Student: The target is a DUF3572 family protein from Sphingorhabdus lutea: MTPDLIALQALAWIMSDTPRAERFLAMTGHSADSLRSAIADPSNLAAVINFLENYEPDLIACAEHMGINPMDLVSARHILDGSKNEEGYIC

The starting nanobody, numbered sequentially along its chain, is: QVQLVESGGGLVQPRGSLRLSCAASGFIDDILFISWYRQAPGKEREMVSTIISSSGSTNYSDSVKGRFTISRDNAKNTVYLHMNSLKPEDTAVYYCNALAFGSTPWGQGTQVTVSS

A model of the two together, with the target as the first chain:
Amino acid sequence: MTPDLIALQALAWIMSDTPRAERFLAMTGHSADSLRSAIADPSNLAAVINFLENYEPDLIACAEHMGINPMDLVSARHILDGSKNEEGYIC
Amino acid sequence: QVQLVESGGGLVQPRGSLRLSCAASGFIDDILFISWYRQAPGKEREMVSTIISSSGSTNYSDSVKGRFTISRDNAKNTVYLHMNSLKPEDTAVYYCNALAFGSTPWGQGTQVTVSS
Repeated sequence: MTPDLIALQALAWIMSDTPRAERFLAMTGHSADSLRSAIADPSNLAAVINFLENYEPDLIACAEHMGINPMDLVSARHILDGSKNEEGYIC
Repeated sequence: QVQLVESGGGLVQPRGSLRLSCAASGFIDDILFISWYRQAPGKEREMVSTIISSSGSTNYSDSVKGRFTISRDNAKNTVYLHMNSLKPEDTAVYYCNALAFGSTPWGQGTQVTVSS
């Protein structure tokens, strides 16, 4: 599963529970409208997984819902962050 | 609210093709992205493809990349999954899902069977 697909599925899980969705928007600073345009950017997708990493019970629950290992979420976030910084990393 | 209706599933021969449709109705402008999932017998459900409403960007799982194409017809408010070079391991129930503000509706699933 590609990192983008992992992050999008995680976002769907976050948004499926209203209190969790509200916390996500508050912590990331997004409104509903800004989120719609933001999800096309890999760095904003990485922030989705960062939200889960900040509270391990959510990370585990999301991974169980997706049928993947919690470490797959963490790995996807690293790749998405690296995509944003890939220019500076490649010498 | 957003409602999704799936169609196009069926029985197909190996190396055949099939097009699934996911017709969206209601407040479709609230959709963030639409995804296709599948669940094979005895396996975990997996996301196979997504299309982001705002950019039209598409993503595919490694298992279907190069064989499946997701597309959207805005005039019909329909997302398609065009499946080519089908294999017996593609046999599954295929689900359409939309992430929309305020809800995450699912379709009821459509069976795709690739007989060997």

Tutor: The structures and binding effects here, however plausible, are computed rather than measured.

Student: Is L32F, in CDR1, likely to improve, impair or maintain binding?

Tutor: It likely improves it. Leu32 rests only against the target's Arg36, while Phe32 also reaches target Met15, Ala32 and Leu35. The broader ring seems to cover a hydrophobic patch that leucine leaves open. The backbone of binder Asp30 also gains a hydrogen bond to Arg36. This becomes the working design.

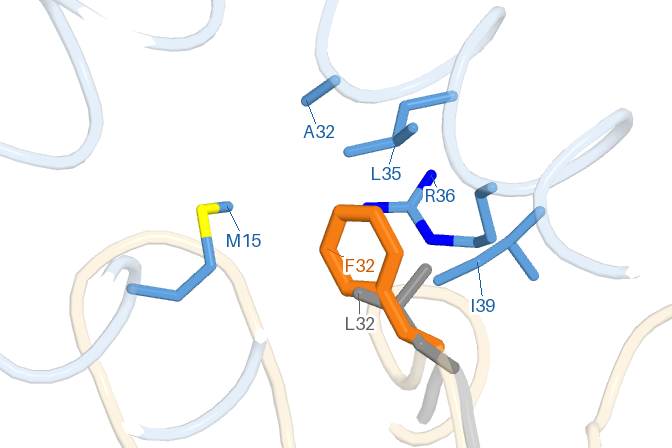
L32F beside target Met15, Ala32, Leu35 and Arg36, with the old side chain gray, the new one orange and the target's residues blue. Throughout, dashed lines are the polar contacts of just the one model drawn; the text goes by what most predictions agree on, which may be fewer bonds.

Student: What do D30V, I52L and L99G together mean for binding?

Tutor: Predicted binding is about unaltered, so they are not kept. Val30 loses the bond to target Arg36, while Leu52 in CDR2 meets target Leu8, Ile39 and Ala40 as isoleucine does. In CDR3, Gly99 gives up leucine's packing on target Leu11, Ala12 and Met15. New contacts from binder Ser54 and Thr104 may compensate.

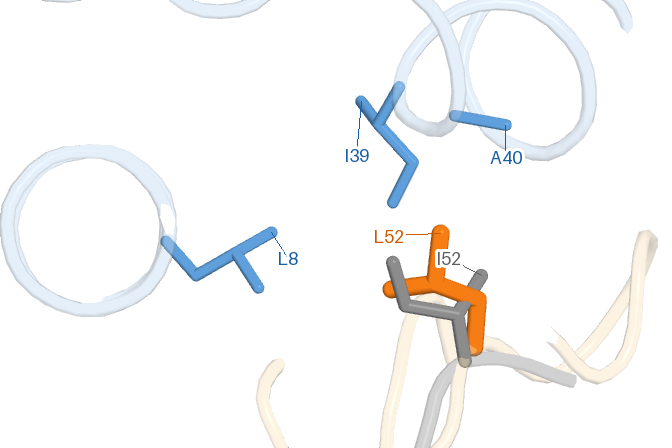
I52L beside target Leu8, Ile39 and Ala40.

Student: Is D29E with F33K an improvement over the working design?

Tutor: No, it's predicted to be far worse, with no reliable bound arrangement. Asp29 only grazes target Arg36, but Phe33 lies against target Leu8 and Ile39. Putting a charge among those hydrocarbons is the likelier problem, though the pair isn't separated.

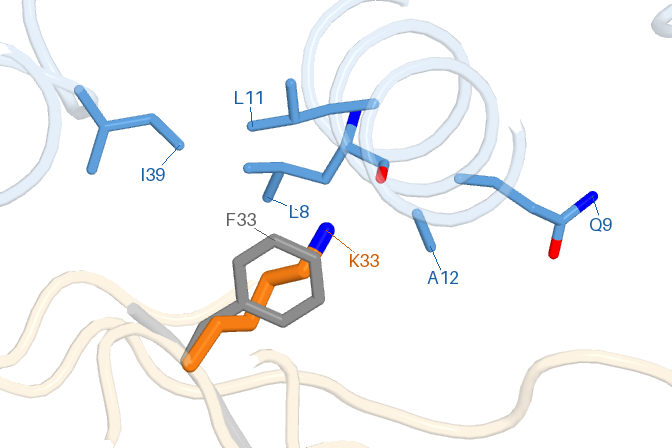
F33K, laid onto the earlier design's pose, near target Leu8, Ala12 and Ile39.

Student: Does I31V help, or is it a liability?

Tutor: Neither; it's predicted to be neutral and isn't adopted. Both side chains at this CDR1 position hardly reach target Arg36, so trimming a methyl group probably matters little.

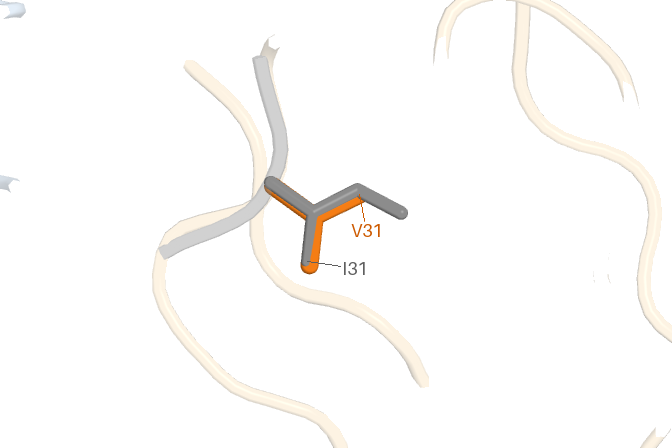
I31V, with no target residue close enough to draw.

Student: Does A100L, in CDR3, impair binding?

Tutor: No, predicted binding improves, and Leu100 stays. Alanine has no steady contact and leucine only brushes target Met15, so the contacts don't explain the gain.

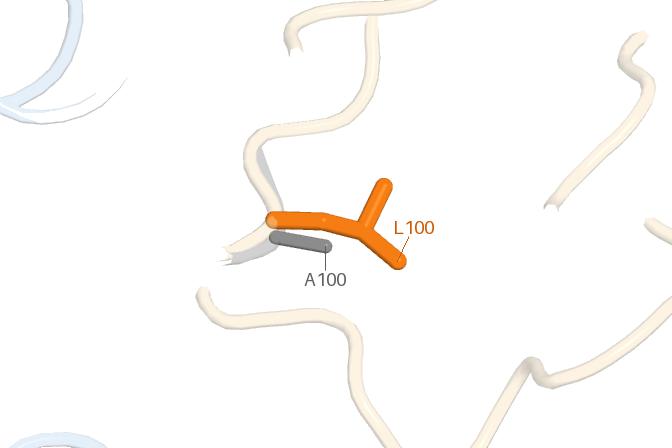
A100L, with no target residue near enough to show.

Student: How would you expect L99M with F101W to affect binding?

Tutor: They likely impair it. Met99 keeps leucine's partners, target Leu11, Ala12 and Met15. In the same loop, Phe101 sits against target Met15, Thr18, Ala21, Glu22 and Leu25, and tryptophan keeps all but Thr18. Binder Phe33 also loses target Ile39, so the altered shapes may shift the fit. We drop both.

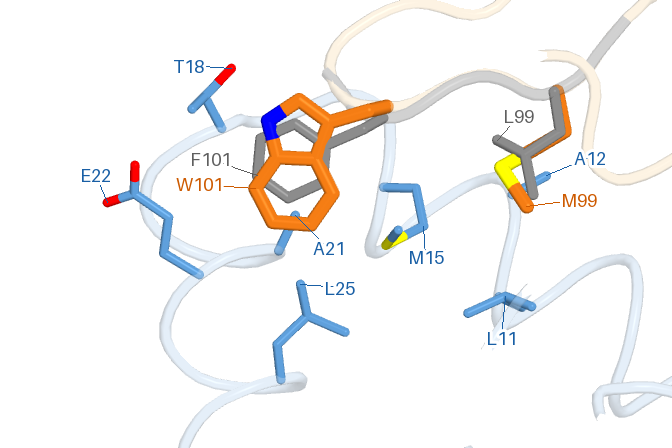
F101W and L99M among target Leu11, Ala12, Met15, Ala21 and Leu25.

Student: Summarise the consequence of L99E with F101V.

Tutor: Reduced binding is predicted, so the working design stands. Glu99 loses target Leu11 and brings a charge to a nonpolar spot. Val101 retains only target Met15 out of the ring's broad footprint. Either could be responsible.

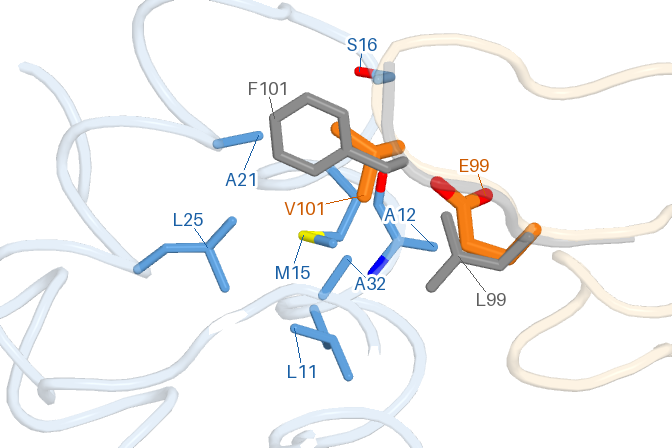
F101V and L99E near target Leu11, Ala12, Met15 and Leu25.

Student: Does L100F beat the working design?

Tutor: No, it's on par in the predictions. Like leucine, the ring only skims target Met15, so its extra surface appears unused. Leu100 remains.

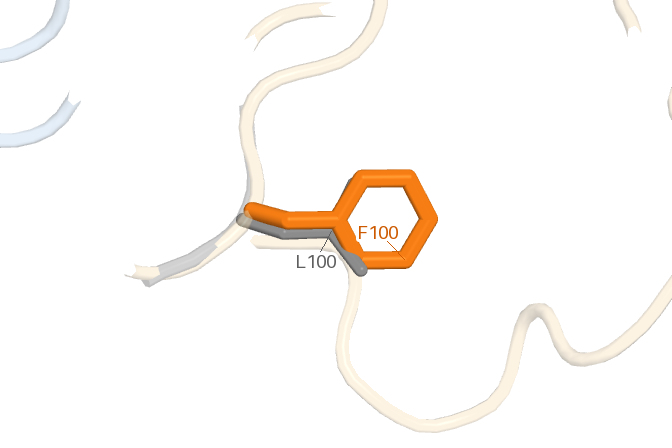
L100F, with no target residue within drawing range.

Student: Are S57G and L99F an asset or a liability?

Tutor: A large predicted liability, and we discard them. Gly57 in CDR2 loses serine's faint touch on target Ala40, and Phe99 loses target Leu11. Elsewhere, binder Phe32, Phe33 and Ile52 lose target Met15, Ile39 and Ala40, respectively.

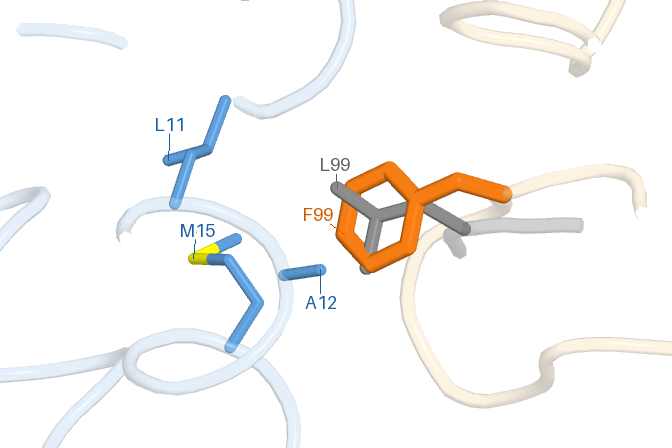
L99F beside target Leu11, Ala12 and Met15.

Student: Does L99F alone impair binding?

Tutor: Yes, predicted binding is severely impaired even without S57G. The ring touches target Leu11, Ala12 and Met15 as leucine does, but binder Phe32 again loses Met15, and Phe33 again loses target Ile39. I infer that it is too bulky and pushes its neighbours off the target. Leu99 stays.

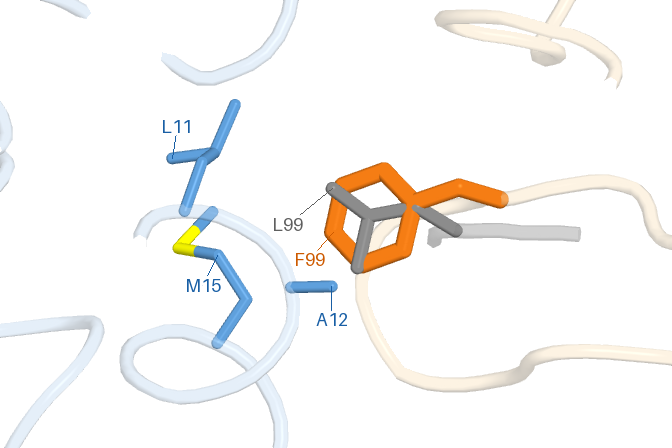
The single mutation L99F against target Leu11, Ala12 and Met15.

Student: Estimate the effect of D29S with T104N.

Tutor: They likely improve binding, and both join the working design. Before and after, position 29 in CDR1 just grazes target Arg36, and position 104 in CDR3 just grazes target Ala12 and Ser16. The contacts offer no explanation, and neither mutation can be credited alone.

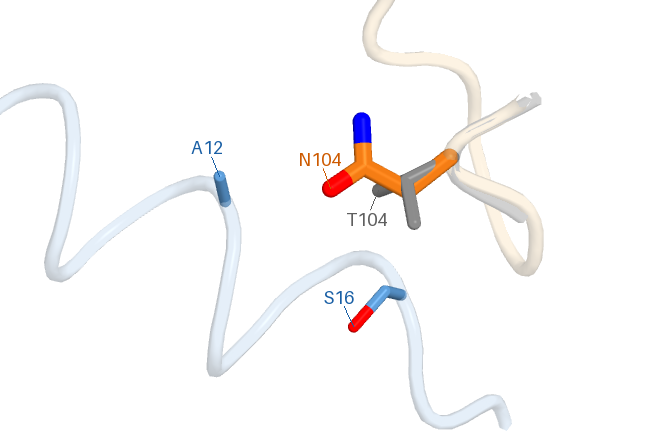
T104N near target Ala12 and Ser16.

Student: What follows from S54N, N59E and G102D?

Tutor: Greatly reduced predicted binding, without a convincing complex, so none is kept. In the working design's CDR2, Ser54 hydrogen-bonds to the backbone of target Arg36, and Asn59 rests on target Leu5. Gly102 in CDR3 makes a backbone-to-backbone hydrogen bond with target Met15. Glu59 might be repelled by nearby target Asp4, but any of these mutations could contribute.

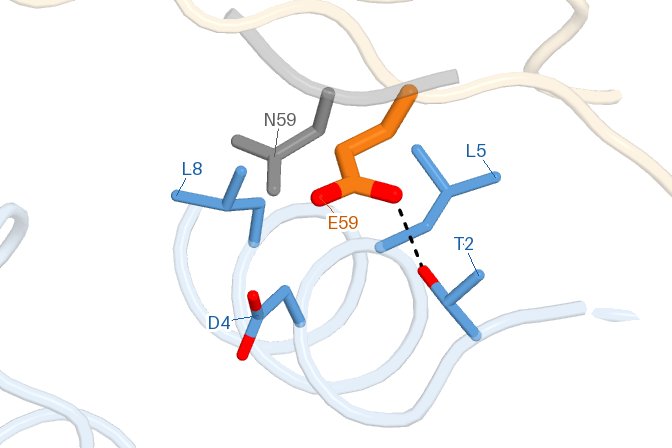
N59E near target Thr2, Asp4, Leu5 and Leu8.

Student: Do I28T, I34T and N59R improve on the working design?

Tutor: Yes, a predicted improvement, and all are carried forward. The CDR1 positions 28 and 34 have no steady target contact either way. Arg59 keeps target Leu5, adds a salt bridge with target Asp4 and hydrogen-bonds to the backbone of target Ala40. That long, positive side chain is the plausible cause, though it isn't tested alone.

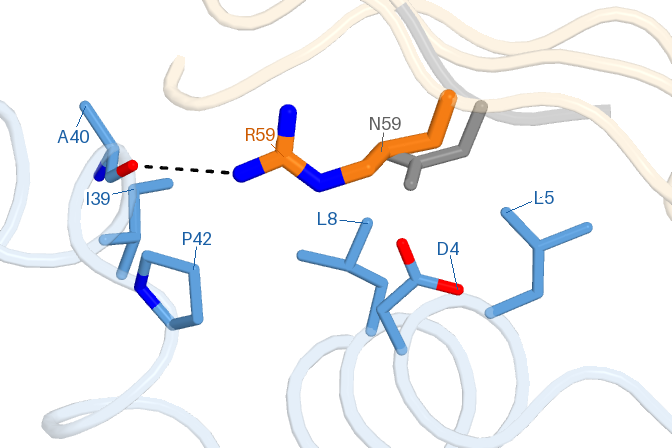
N59R beside target Asp4, Leu5 and Ala40.

Student: Do T50M and S55G, both in CDR2, help or hurt?

Tutor: Neither; the prediction is neutral, and we leave them out. Met50 adds target Leu5 to threonine's contact with target Leu8. Gly55 loses a slight touch on target Ala40, and binder Ser54 loses its hydrogen bond. The gains and losses may cancel.

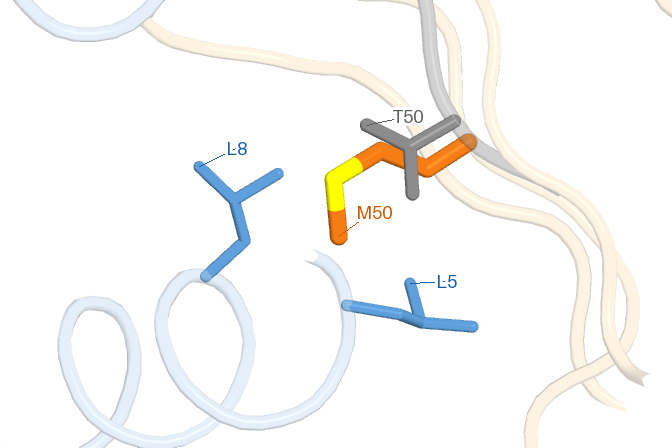
T50M beside target Leu5 and Leu8.

Student: Does S54A with G102L impair binding?

Tutor: No, predicted binding is left intact, though the pair isn't adopted. The hydrogen bonds to target Arg36 and Met15 go, while Ala54 settles against target Ser37 and Leu102 against target Thr18. New packing apparently can stand in for those bonds.

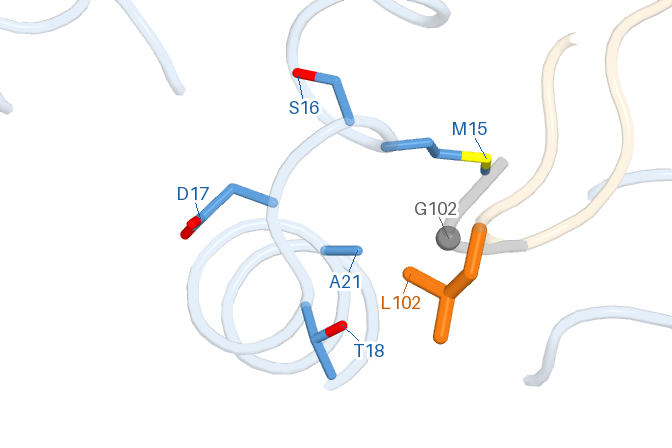
G102L near target Met15, Ser16 and Thr18.

Student: What is your estimate for F101I with G102F?

Tutor: They likely impair binding and are set aside. Ile101 keeps target Leu25 and gains target Ala32, but loses target Met15, Thr18 and Ala21. Phe102 takes over Thr18 and Ala21 and reaches target Glu22, without glycine's hydrogen bond. Binder Phe32 loses Met15 too, so poorer coverage of that methionine may be the cost.

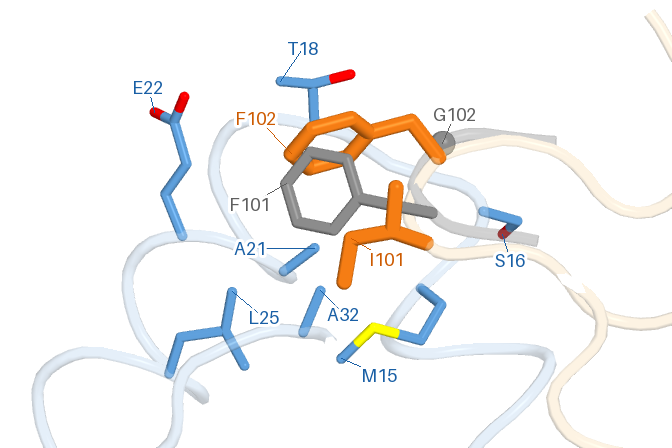
F101I and G102F among target Met15, Thr18, Ala21, Glu22 and Leu25.

Student: Sum up F32Y, I52M and G102A.

Tutor: Reduced predicted binding, so we keep none. Tyr32 gains a hydrogen bond to the backbone of target Ala32 but loses target Ile39. Met52 keeps isoleucine's partners, and Ala102 keeps the bond to target Met15 while adding target Thr18. Binder Ser54 loses its hydrogen bond. The contacts don't single out a cause.

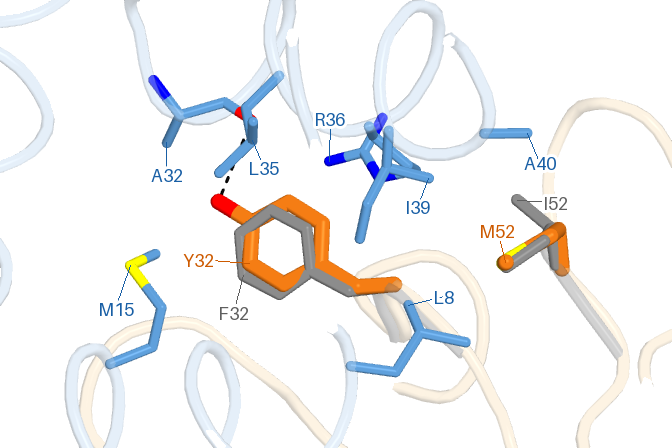
F32Y and I52M near target Leu8, Ala32, Arg36, Ile39 and Ala40.

Student: Is the variant with F32L, S55A and L99M an improvement?

Tutor: No, it's a large predicted step backward. Leu32 retreats to target Arg36 alone, giving up target Met15, Ala32, Leu35 and Ile39. Ala55 grazes target Ala40 as serine does, and Met99 loses target Leu11. Since L32F helps by itself, reversing it probably explains part of the loss. The working design is unchanged.

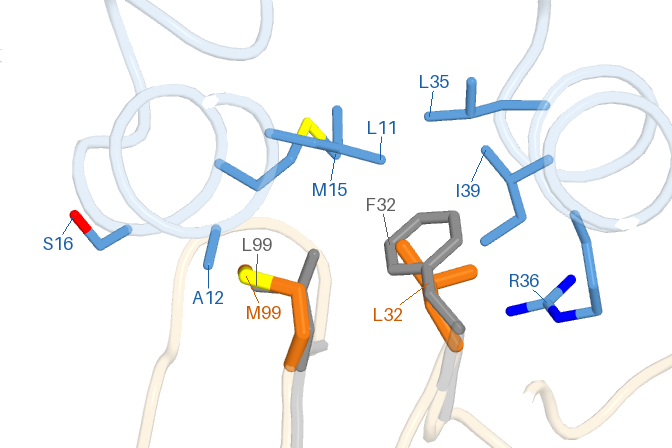
F32L and L99M near target Leu11, Met15, Leu35, Arg36 and Ile39.

Student: Does G102Y improve binding, or is it a liability?

Tutor: It's a large predicted liability and is dropped. Tyr102 loses the backbone bond to target Met15 and finds no steady contact, while binder Phe101 loses target Thr18. Leucine, alongside S54A, gives up that bond without a penalty but gains packing. Tyrosine seems to disturb the loop with nothing in return.

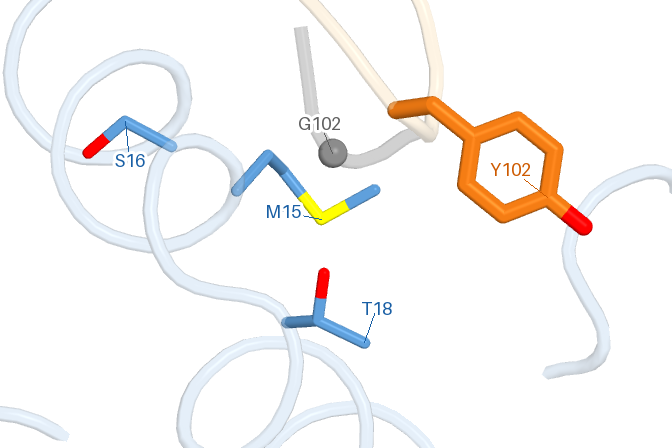
G102Y near target Met15, Ser16 and Thr18.

Student: Which design is best overall?

Tutor: The one carrying I28T, D29S, L32F, I34T, N59R, A100L and T104N, predicted to bind far better than the start: QVQLVESGGGLVQPRGSLRLSCAASGFTSDIFFTSWYRQAPGKEREMVSTIISSSGSTRYSDSVKGRFTISRDNAKNTVYLHMNSLKPEDTAVYYCNALLFGSNPWGQGTQVTVSS

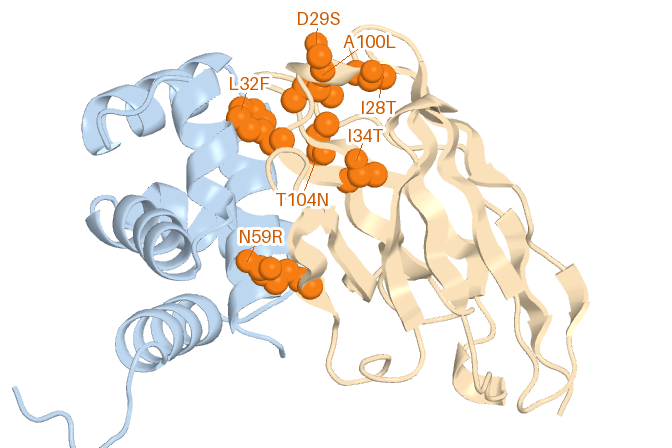
The whole final complex, with the target pale blue, the binder pale orange and the side chains that differ from the start as orange spheres.

Student: What does this target want from a binder?

Tutor: The predictions favor well-fitted hydrophobic side chains against its helices. On the binder, that means Phe32 over target Met15, Ala32, Leu35, Arg36 and Ile39, and Phe33 and Ile52 on target Leu8 and Ile39. It also means Leu99 on target Leu11, Ala12 and Met15, and Phe101 on target Met15, Thr18, Ala21 and Leu25. Binder Met47 and Thr50 add packing around target Leu5, Leu8 and Gln9.

Among polar contacts, they favor binder Arg59 paired with target Asp4, though it arrives with other mutations. Hydrogen bonds from binder Asp30, Ser54 and Gly102 appear exchangeable when other contacts form. Leucine at binder position 100 is preferred to alanine, for reasons the contacts don't reveal.

The clearest things to avoid in the binder are phenylalanine at 99, tyrosine at 102 and shrinking Phe32 to leucine. Charges at 33 or 99, an acid at 59 and replacements for Phe101 also look unfavorable, but that evidence comes only from combined mutations.